Client: Let's start with the design itself. The target is an acyl carrier protein from Hyphomicrobiales, a member of the family that carries growing acyl chains in fatty acid synthesis. The binder is an antibody Fv, heavy and light variable domains, numbered sequentially along each chain.

Target sequence: MIDRIRALLEQQPMISLDFSTITDDTNLYDAGLTSFATVQVMLALEEEFNIEFPEAMLTRRTFSSLSNVADAVSRLTQQAA
Starting binder, heavy then light: VH: EVKLLESGPGLVAPSESLSITCTISGFSLTEFGVSWIRQPPGKGLEWLGVIWENGNTYFNSLFKSRLSITRDNSKSQVFLEMDSLQTDDTAMYYCAKILLLDDGEYWGQGTSVTVSS VL: EIVMTQSPKFMSTSIGDRVNITCKATQNIRKLVTWYQQKPGQSPQALIFLASFRFTGVPARFTGSGSGTDFTLTINNVKSEDLADYFCLQFKTLTLTFGSGTKLEIK

How does it sit?

Consultant: It sits across the target's helices and neighbouring loops. All of this, poses and binding outcomes alike, is calculated, not determined by experiment. Heavy Leu100 and Leu101, in CDR-H3, cover target Phe36, Thr38, Val39, Leu58 and Phe63. Heavy Glu53, in CDR-H2, hydrogen-bonds to target Ser35, and heavy Phe32 and Asp102 lie against target Arg60. On the light side, Arg30 and Lys31 pair with target Glu47 and Glu46, while Leu32, Leu50, Phe53, Phe91 and Leu94 make mostly greasy contacts.

Client: Take heavy L101G + light K92R. What happens?

Consultant: This variant is predicted to be severely damaging, so the start remains the incumbent. Heavy Leu101 fills a greasy patch of target Thr38, Val39, Leu58 and Phe63; light Lys92, in CDR-L3, only grazes target Phe36 and Gln40. The model cannot place the new complex with confidence, so its contacts can't be read. Glycine has no side chain to fill that patch, which probably contributes.

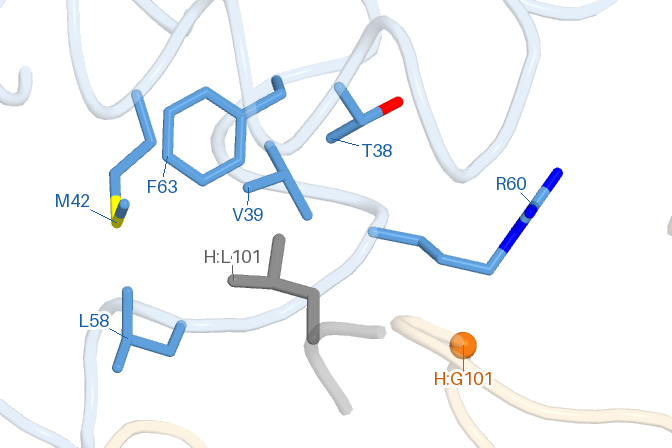
Heavy L101G laid onto the earlier design's pose, with the old side chain gray, the new one orange and target residues including Val39, Leu58 and Phe63 blue. Throughout, dashed lines are the polar contacts of just the one model drawn; some don't hold up in repeat predictions, and the text doesn't count them.

Client: And heavy N54K + light K31L?

Consultant: Binding is predicted to weaken greatly, and the incumbent stays. Heavy Asn54, in CDR-H2, touches target Thr34, and light Lys31, in CDR-L1, forms a salt bridge with target Glu46. Neither replacement keeps a lasting contact. Leucine has no charge to offer Glu46, a likely part of the loss, though the two edits can't be separated.

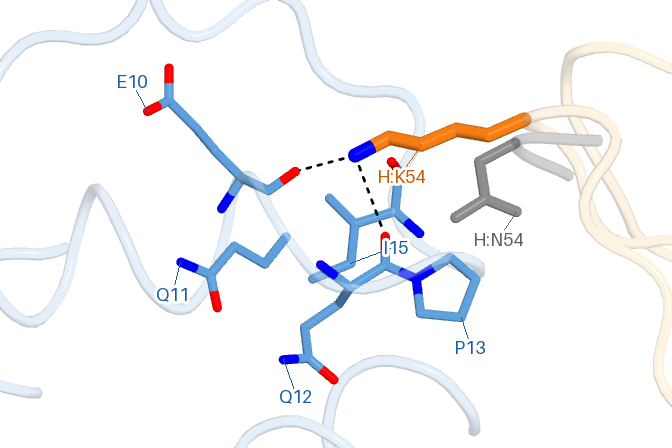
Heavy N54K, with the old binder laid onto the new pose, near target Gln11, Gln12 and Pro13.

Client: Next, heavy N54R + light F53S + light L94F.

Consultant: Again a large predicted loss; nothing carries forward. The whole pose shifts. Heavy Arg54 merely brushes target Ser16, light Ser53 loses Phe53's contacts with target Glu55 and Leu58, and light Phe94 keeps target Met14 but not Phe36. Heavy Glu53 also loses its hydrogen bonds to Ser35. Small, polar serine is presumably a poor stand-in for phenylalanine beside Leu58, but no single edit can be blamed.

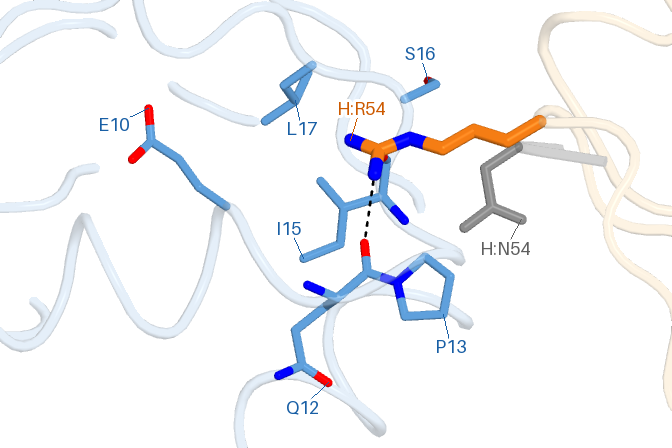
Heavy N54R, with the old binder laid onto the new pose, near target Pro13, Ser16 and Leu17.

Client: What about heavy D102I + light F53I + light R54D?

Consultant: The trio is predicted to be damaging, though less drastically, and the incumbent holds. Heavy Asp102, in CDR-H3, swaps its contact with Arg60 for packing on target Glu55, Leu58 and Thr59, plus a backbone hydrogen bond with Leu58. Light Ile53, in CDR-L2, keeps Glu55 but drops Leu58, and light residue 54 just skims Glu55 either way. An acidic Asp54 near acidic Glu55 may be unfavorable.

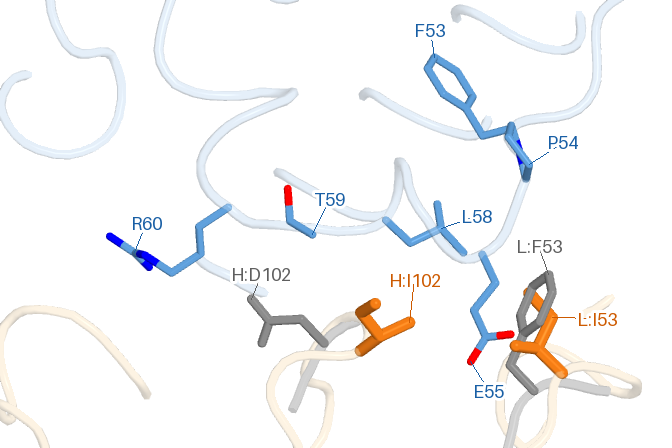
Heavy D102I and light F53I beside target Glu55, Leu58, Thr59 and Arg60.

Client: Then heavy N54H + light L94W?

Consultant: Predicted to weaken binding, so the start is still the incumbent. Heavy His54 makes only faint contact with target Gly32 and Thr34, where Asn54 packs properly on Thr34. Light Trp94 still covers target Met14 and Phe36, as Leu94 does. The looser hold on Thr34 fits the result, but the contacts don't prove it is the cause.

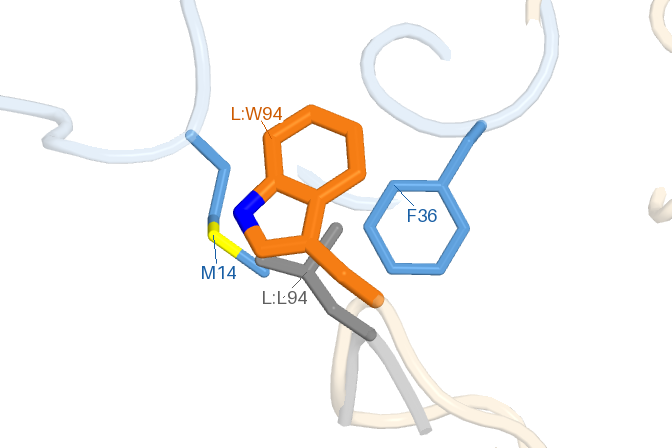
Light L94W against target Met14 and Phe36.

Client: Heavy D102A + light K92Y?

Consultant: This pair is predicted to be advantageous and becomes the incumbent, so both edits carry forward. Heavy Ala102 gives up the side-chain contact with Arg60 but gains a backbone hydrogen bond with target Leu58. Light Tyr92 touches Phe36 and Gln40 as lightly as Lys92 does. Elsewhere, heavy Trp52 now packs on Thr34 and Ser35, and heavy Glu53 forms a salt bridge with Arg60. That new charge pairing may compensate for losing Asp102; the edits' separate shares are unknown.

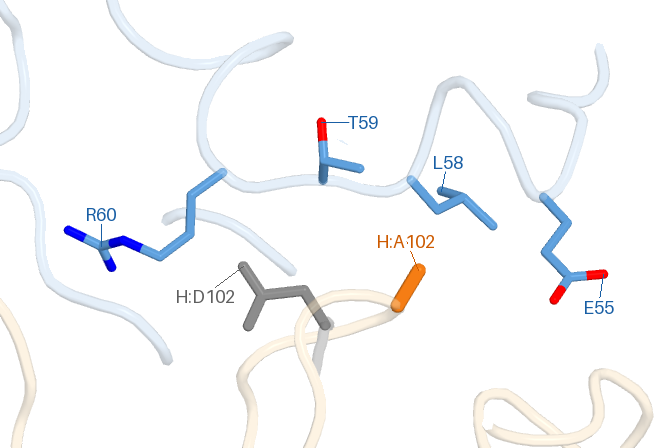
Heavy D102A near target Glu55, Leu58, Thr59 and Arg60.

Client: On that background, heavy F32Y + light F53L?

Consultant: Predicted to be damaging; the incumbent is unchanged. Heavy Tyr32, in CDR-H1, still packs on Arg60. Light Leu53 keeps Glu55 but loses Leu58, and the newly gained heavy Trp52 and Glu53 contacts vanish. Leucine is smaller than phenylalanine and may not fill the space by Leu58.

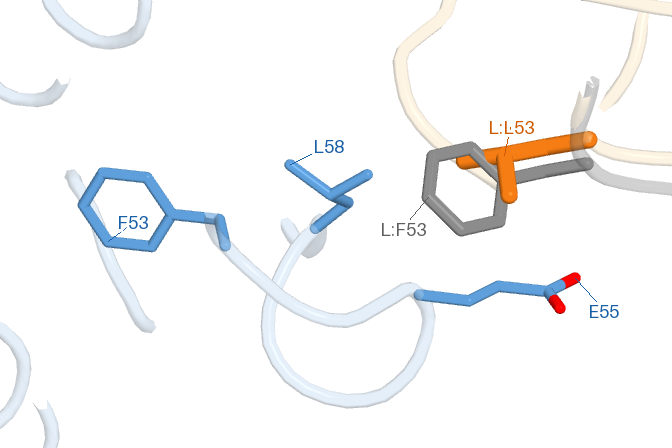
Light F53L beside target Phe53, Glu55 and Leu58.

Client: Heavy E31D + heavy F32Y + light F91W?

Consultant: This variant is predicted to weaken binding, and none of it is kept. Heavy residue 31 holds Arg60 through its backbone before and after, and Tyr32 packs there as Phe32 does. Light Trp91, in CDR-L3, moves from target Val39 to Phe36. Heavy Leu100 gains Val39, but the Glu53–Arg60 salt bridge and heavy Asp103's contact with Thr59 disappear. The lost charge pairing is a plausible cost.

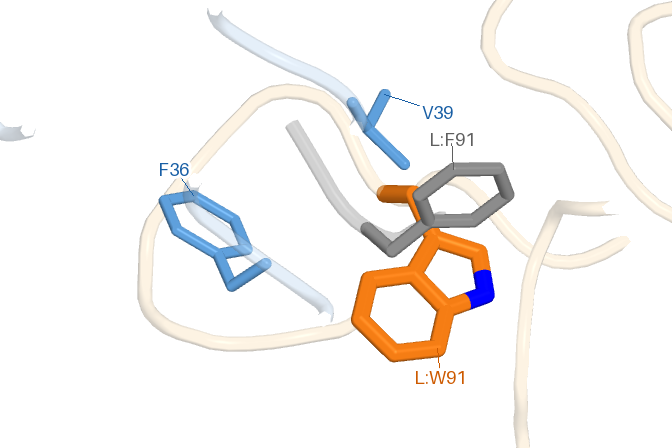
Light F91W near target Phe36 and Val39.

Client: And light K31H + light F53L?

Consultant: A large predicted loss, with the incumbent retained. Lys31 packs on target Met42 and pairs with Glu46; His31 only glances off Met42, Leu43 and Glu46. Leu53 again misses Leu58, and heavy Asp103 loses its contacts with Thr59 and Arg60. Histidine is often uncharged at neutral pH, so it is probably a weaker partner for Glu46.

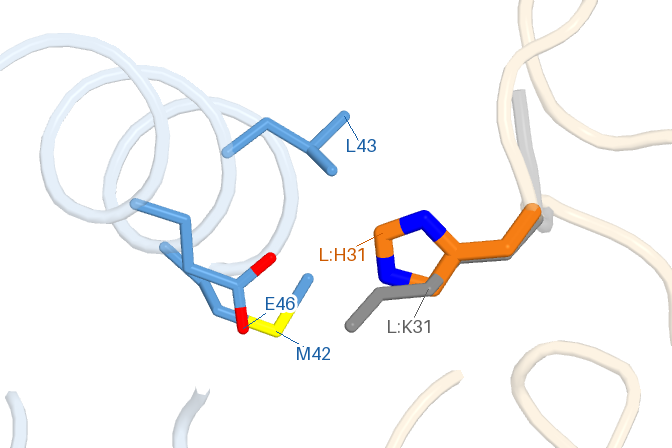
Light K31H near target Met42, Leu43 and Glu46.

Client: Light F53S + light F91V?

Consultant: Predicted to be damaging; both edits are dropped. Ser53 holds Glu55 but not Leu58, and Val91 trades packing on Val39 for a faint touch on Phe36. Some contacts appear, including heavy Ala102 on Leu58, but heavy Trp52 loses Thr34 and Ser35, and Glu53 loses Arg60. Two aromatic rings give way to smaller side chains, which likely thins the greasy contact.

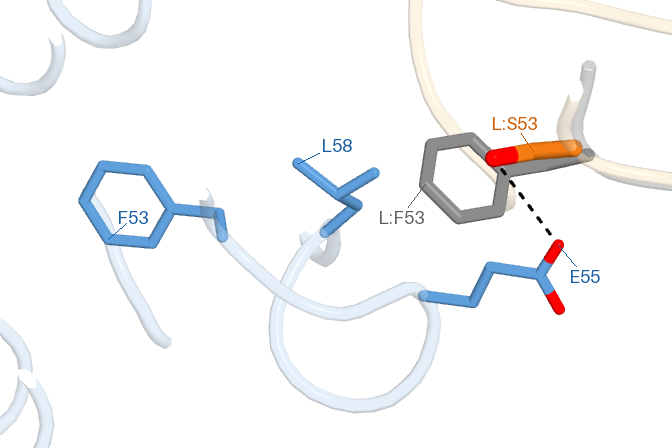
Light F53S beside target Phe53, Glu55 and Leu58.

Client: Light I29V + light L32V + light L96A?

Consultant: The triple edit is predicted to strengthen binding and becomes the incumbent; all three carry forward. Residues 29 and 96 have no lasting target contact before or after. Val32 keeps Val39 but releases Leu43, which Lys31 now covers. Heavy Leu100 and Leu101 gain Val39, while Leu101 loses Phe63 and light Phe91 loses Val39. Slimmer side chains may let the loops settle differently, but the contacts don't settle which edit helps.

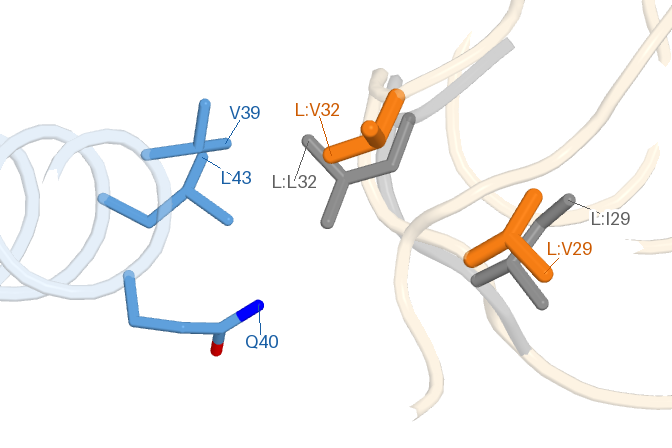
Light I29V and L32V near target Val39, Gln40 and Leu43.

Client: Light R30K + light Y92H?

Consultant: Predicted to be tolerated, with essentially no change, so the incumbent stays. Lys30 still packs on Leu43 but lacks Arg30's salt bridge with Glu47. His92 keeps the backbone hydrogen bond to Gln40 and loses Tyr92's packing on Leu43. Both edits preserve part of the original contact, which may be why little changes.

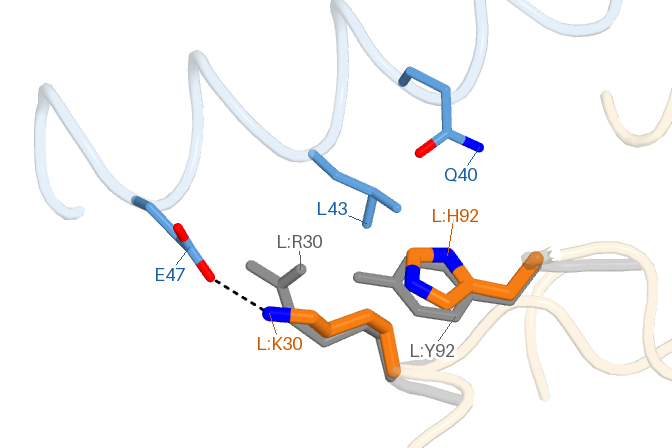
Light R30K and Y92H near target Gln40, Leu43 and Glu47.

Client: Heavy E31D + heavy F32Y, now without a light-chain edit?

Consultant: Also predicted to be neutral, and not adopted. Asp31 retains the backbone hydrogen bond to Arg60, and Tyr32 retains its packing there; only heavy Asp103's contact with Thr59 goes. Both swaps are conservative: acid for acid, aromatic for aromatic. The earlier loss alongside F91W therefore points towards Trp91, though the background differs.

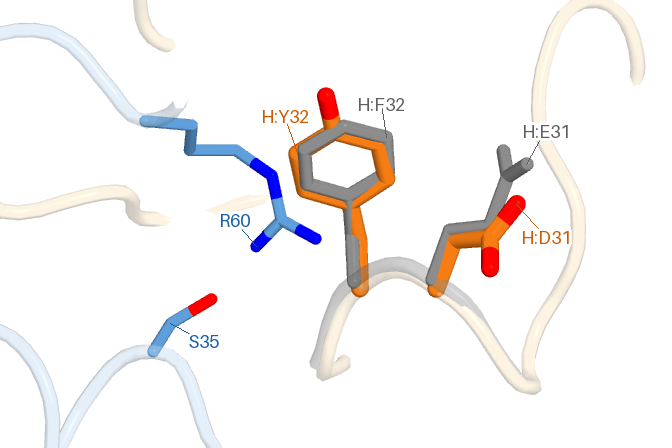
Heavy E31D and F32Y near target Ser35 and Arg60.

Client: Heavy L99N + heavy G104I?

Consultant: Predicted to be advantageous, making this the new incumbent with both edits aboard. Leu99, in CDR-H3, packs on Arg60; Asn99 instead makes a backbone hydrogen bond to Ser35. Residue 104 has no lasting contact either way. Heavy Leu100 moves off Val39 and onto Tyr29, Thr38 and Thr59, while Phe32 and Glu53 let go of Arg60. Broader contact by Leu100 may outweigh those losses, but the edits aren't isolated.

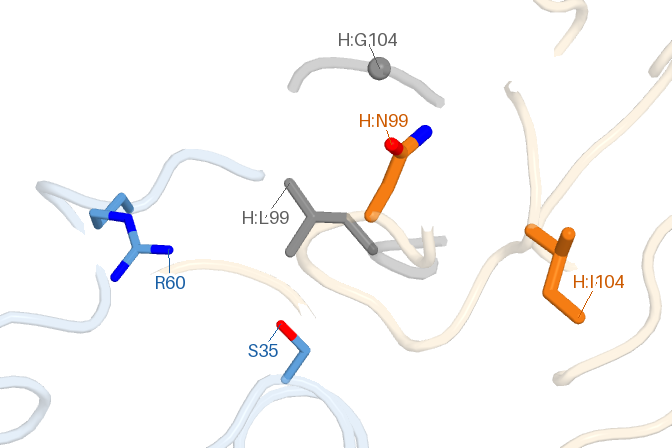
Heavy L99N and G104I near target Ser35 and Arg60.

Client: Heavy L100F + light R30K + light L94E?

Consultant: No real change is predicted: the variant is tolerated, and the incumbent stands. Phe100 keeps Thr38, Thr59 and Arg60, trading Tyr29 for Leu58 and Phe63. Lys30 holds Leu43 and pairs with Glu47, and Glu94 still packs on Met14 and Phe36. Light Phe49 loses Glu55. Phenylalanine is greasy like leucine, which probably explains why the patch stays covered.

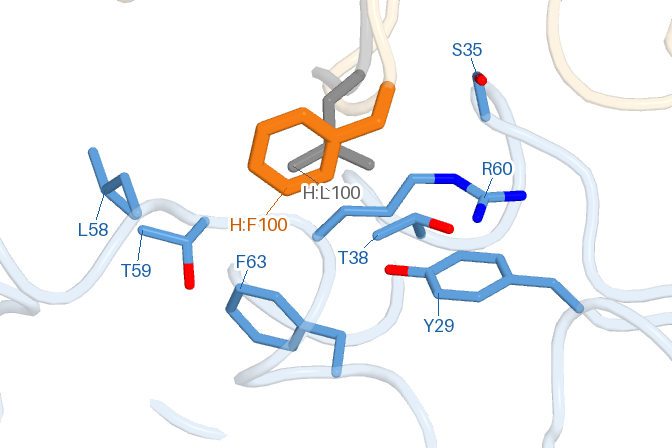
Heavy L100F near target Tyr29, Thr38, Leu58, Thr59 and Phe63.

Client: Which design is best overall, then?

Consultant: The incumbent from heavy L99N + G104I. Relative to the start it carries heavy L99N, D102A and G104I, and light I29V, L32V, K92Y and L96A. It is predicted to bind far better than the start, with a confidently modelled interface.

Final binder, heavy then light: VH: EVKLLESGPGLVAPSESLSITCTISGFSLTEFGVSWIRQPPGKGLEWLGVIWENGNTYFNSLFKSRLSITRDNSKSQVFLEMDSLQTDDTAMYYCAKINLLADIEYWGQGTSVTVSS VL: EIVMTQSPKFMSTSIGDRVNITCKATQNVRKVVTWYQQKPGQSPQALIFLASFRFTGVPARFTGSGSGTDFTLTINNVKSEDLADYFCLQFYTLTATFGSGTKLEIK

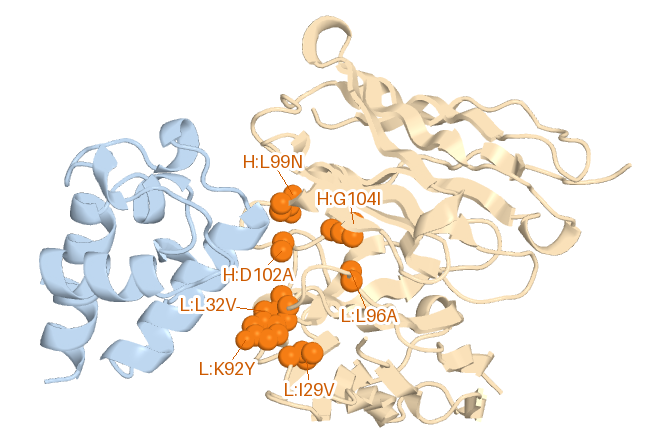
The whole final complex, target pale blue and binder pale orange, with side chains that differ from the start as orange spheres.

Client: What does this target want from a binder?

Consultant: The predictions favor these choices:

On the heavy chain, keep a greasy residue at 100, where leucine and phenylalanine both serve, and leucine at 101, facing Thr38, Val39 and Leu58. Keep Glu53 for Ser35. Asn54 is the safest choice by Thr34: lysine, arginine and histidine all appear in losing variants, though never alone. Alanine at 102 comes with a gain and isoleucine with a loss, both in company. Position 31 works through its backbone, and 32 accepts either phenylalanine or tyrosine.

On the light chain, keep Lys31 opposite Glu46; leucine and histidine there accompany large losses. Keep Phe53 against Glu55 and Leu58, since serine, isoleucine and leucine all lose Leu58 and all accompany losses. Position 30 takes arginine or lysine over Leu43 and near Glu47. Valine suits 32, and tyrosine or histidine suits 92. Position 94 is less clear: leucine is the safe choice, glutamate is tolerated, and phenylalanine and tryptophan occur only in losing combinations.

Above all, avoid hollowing out the greasy centre or removing the positive charge facing Glu46.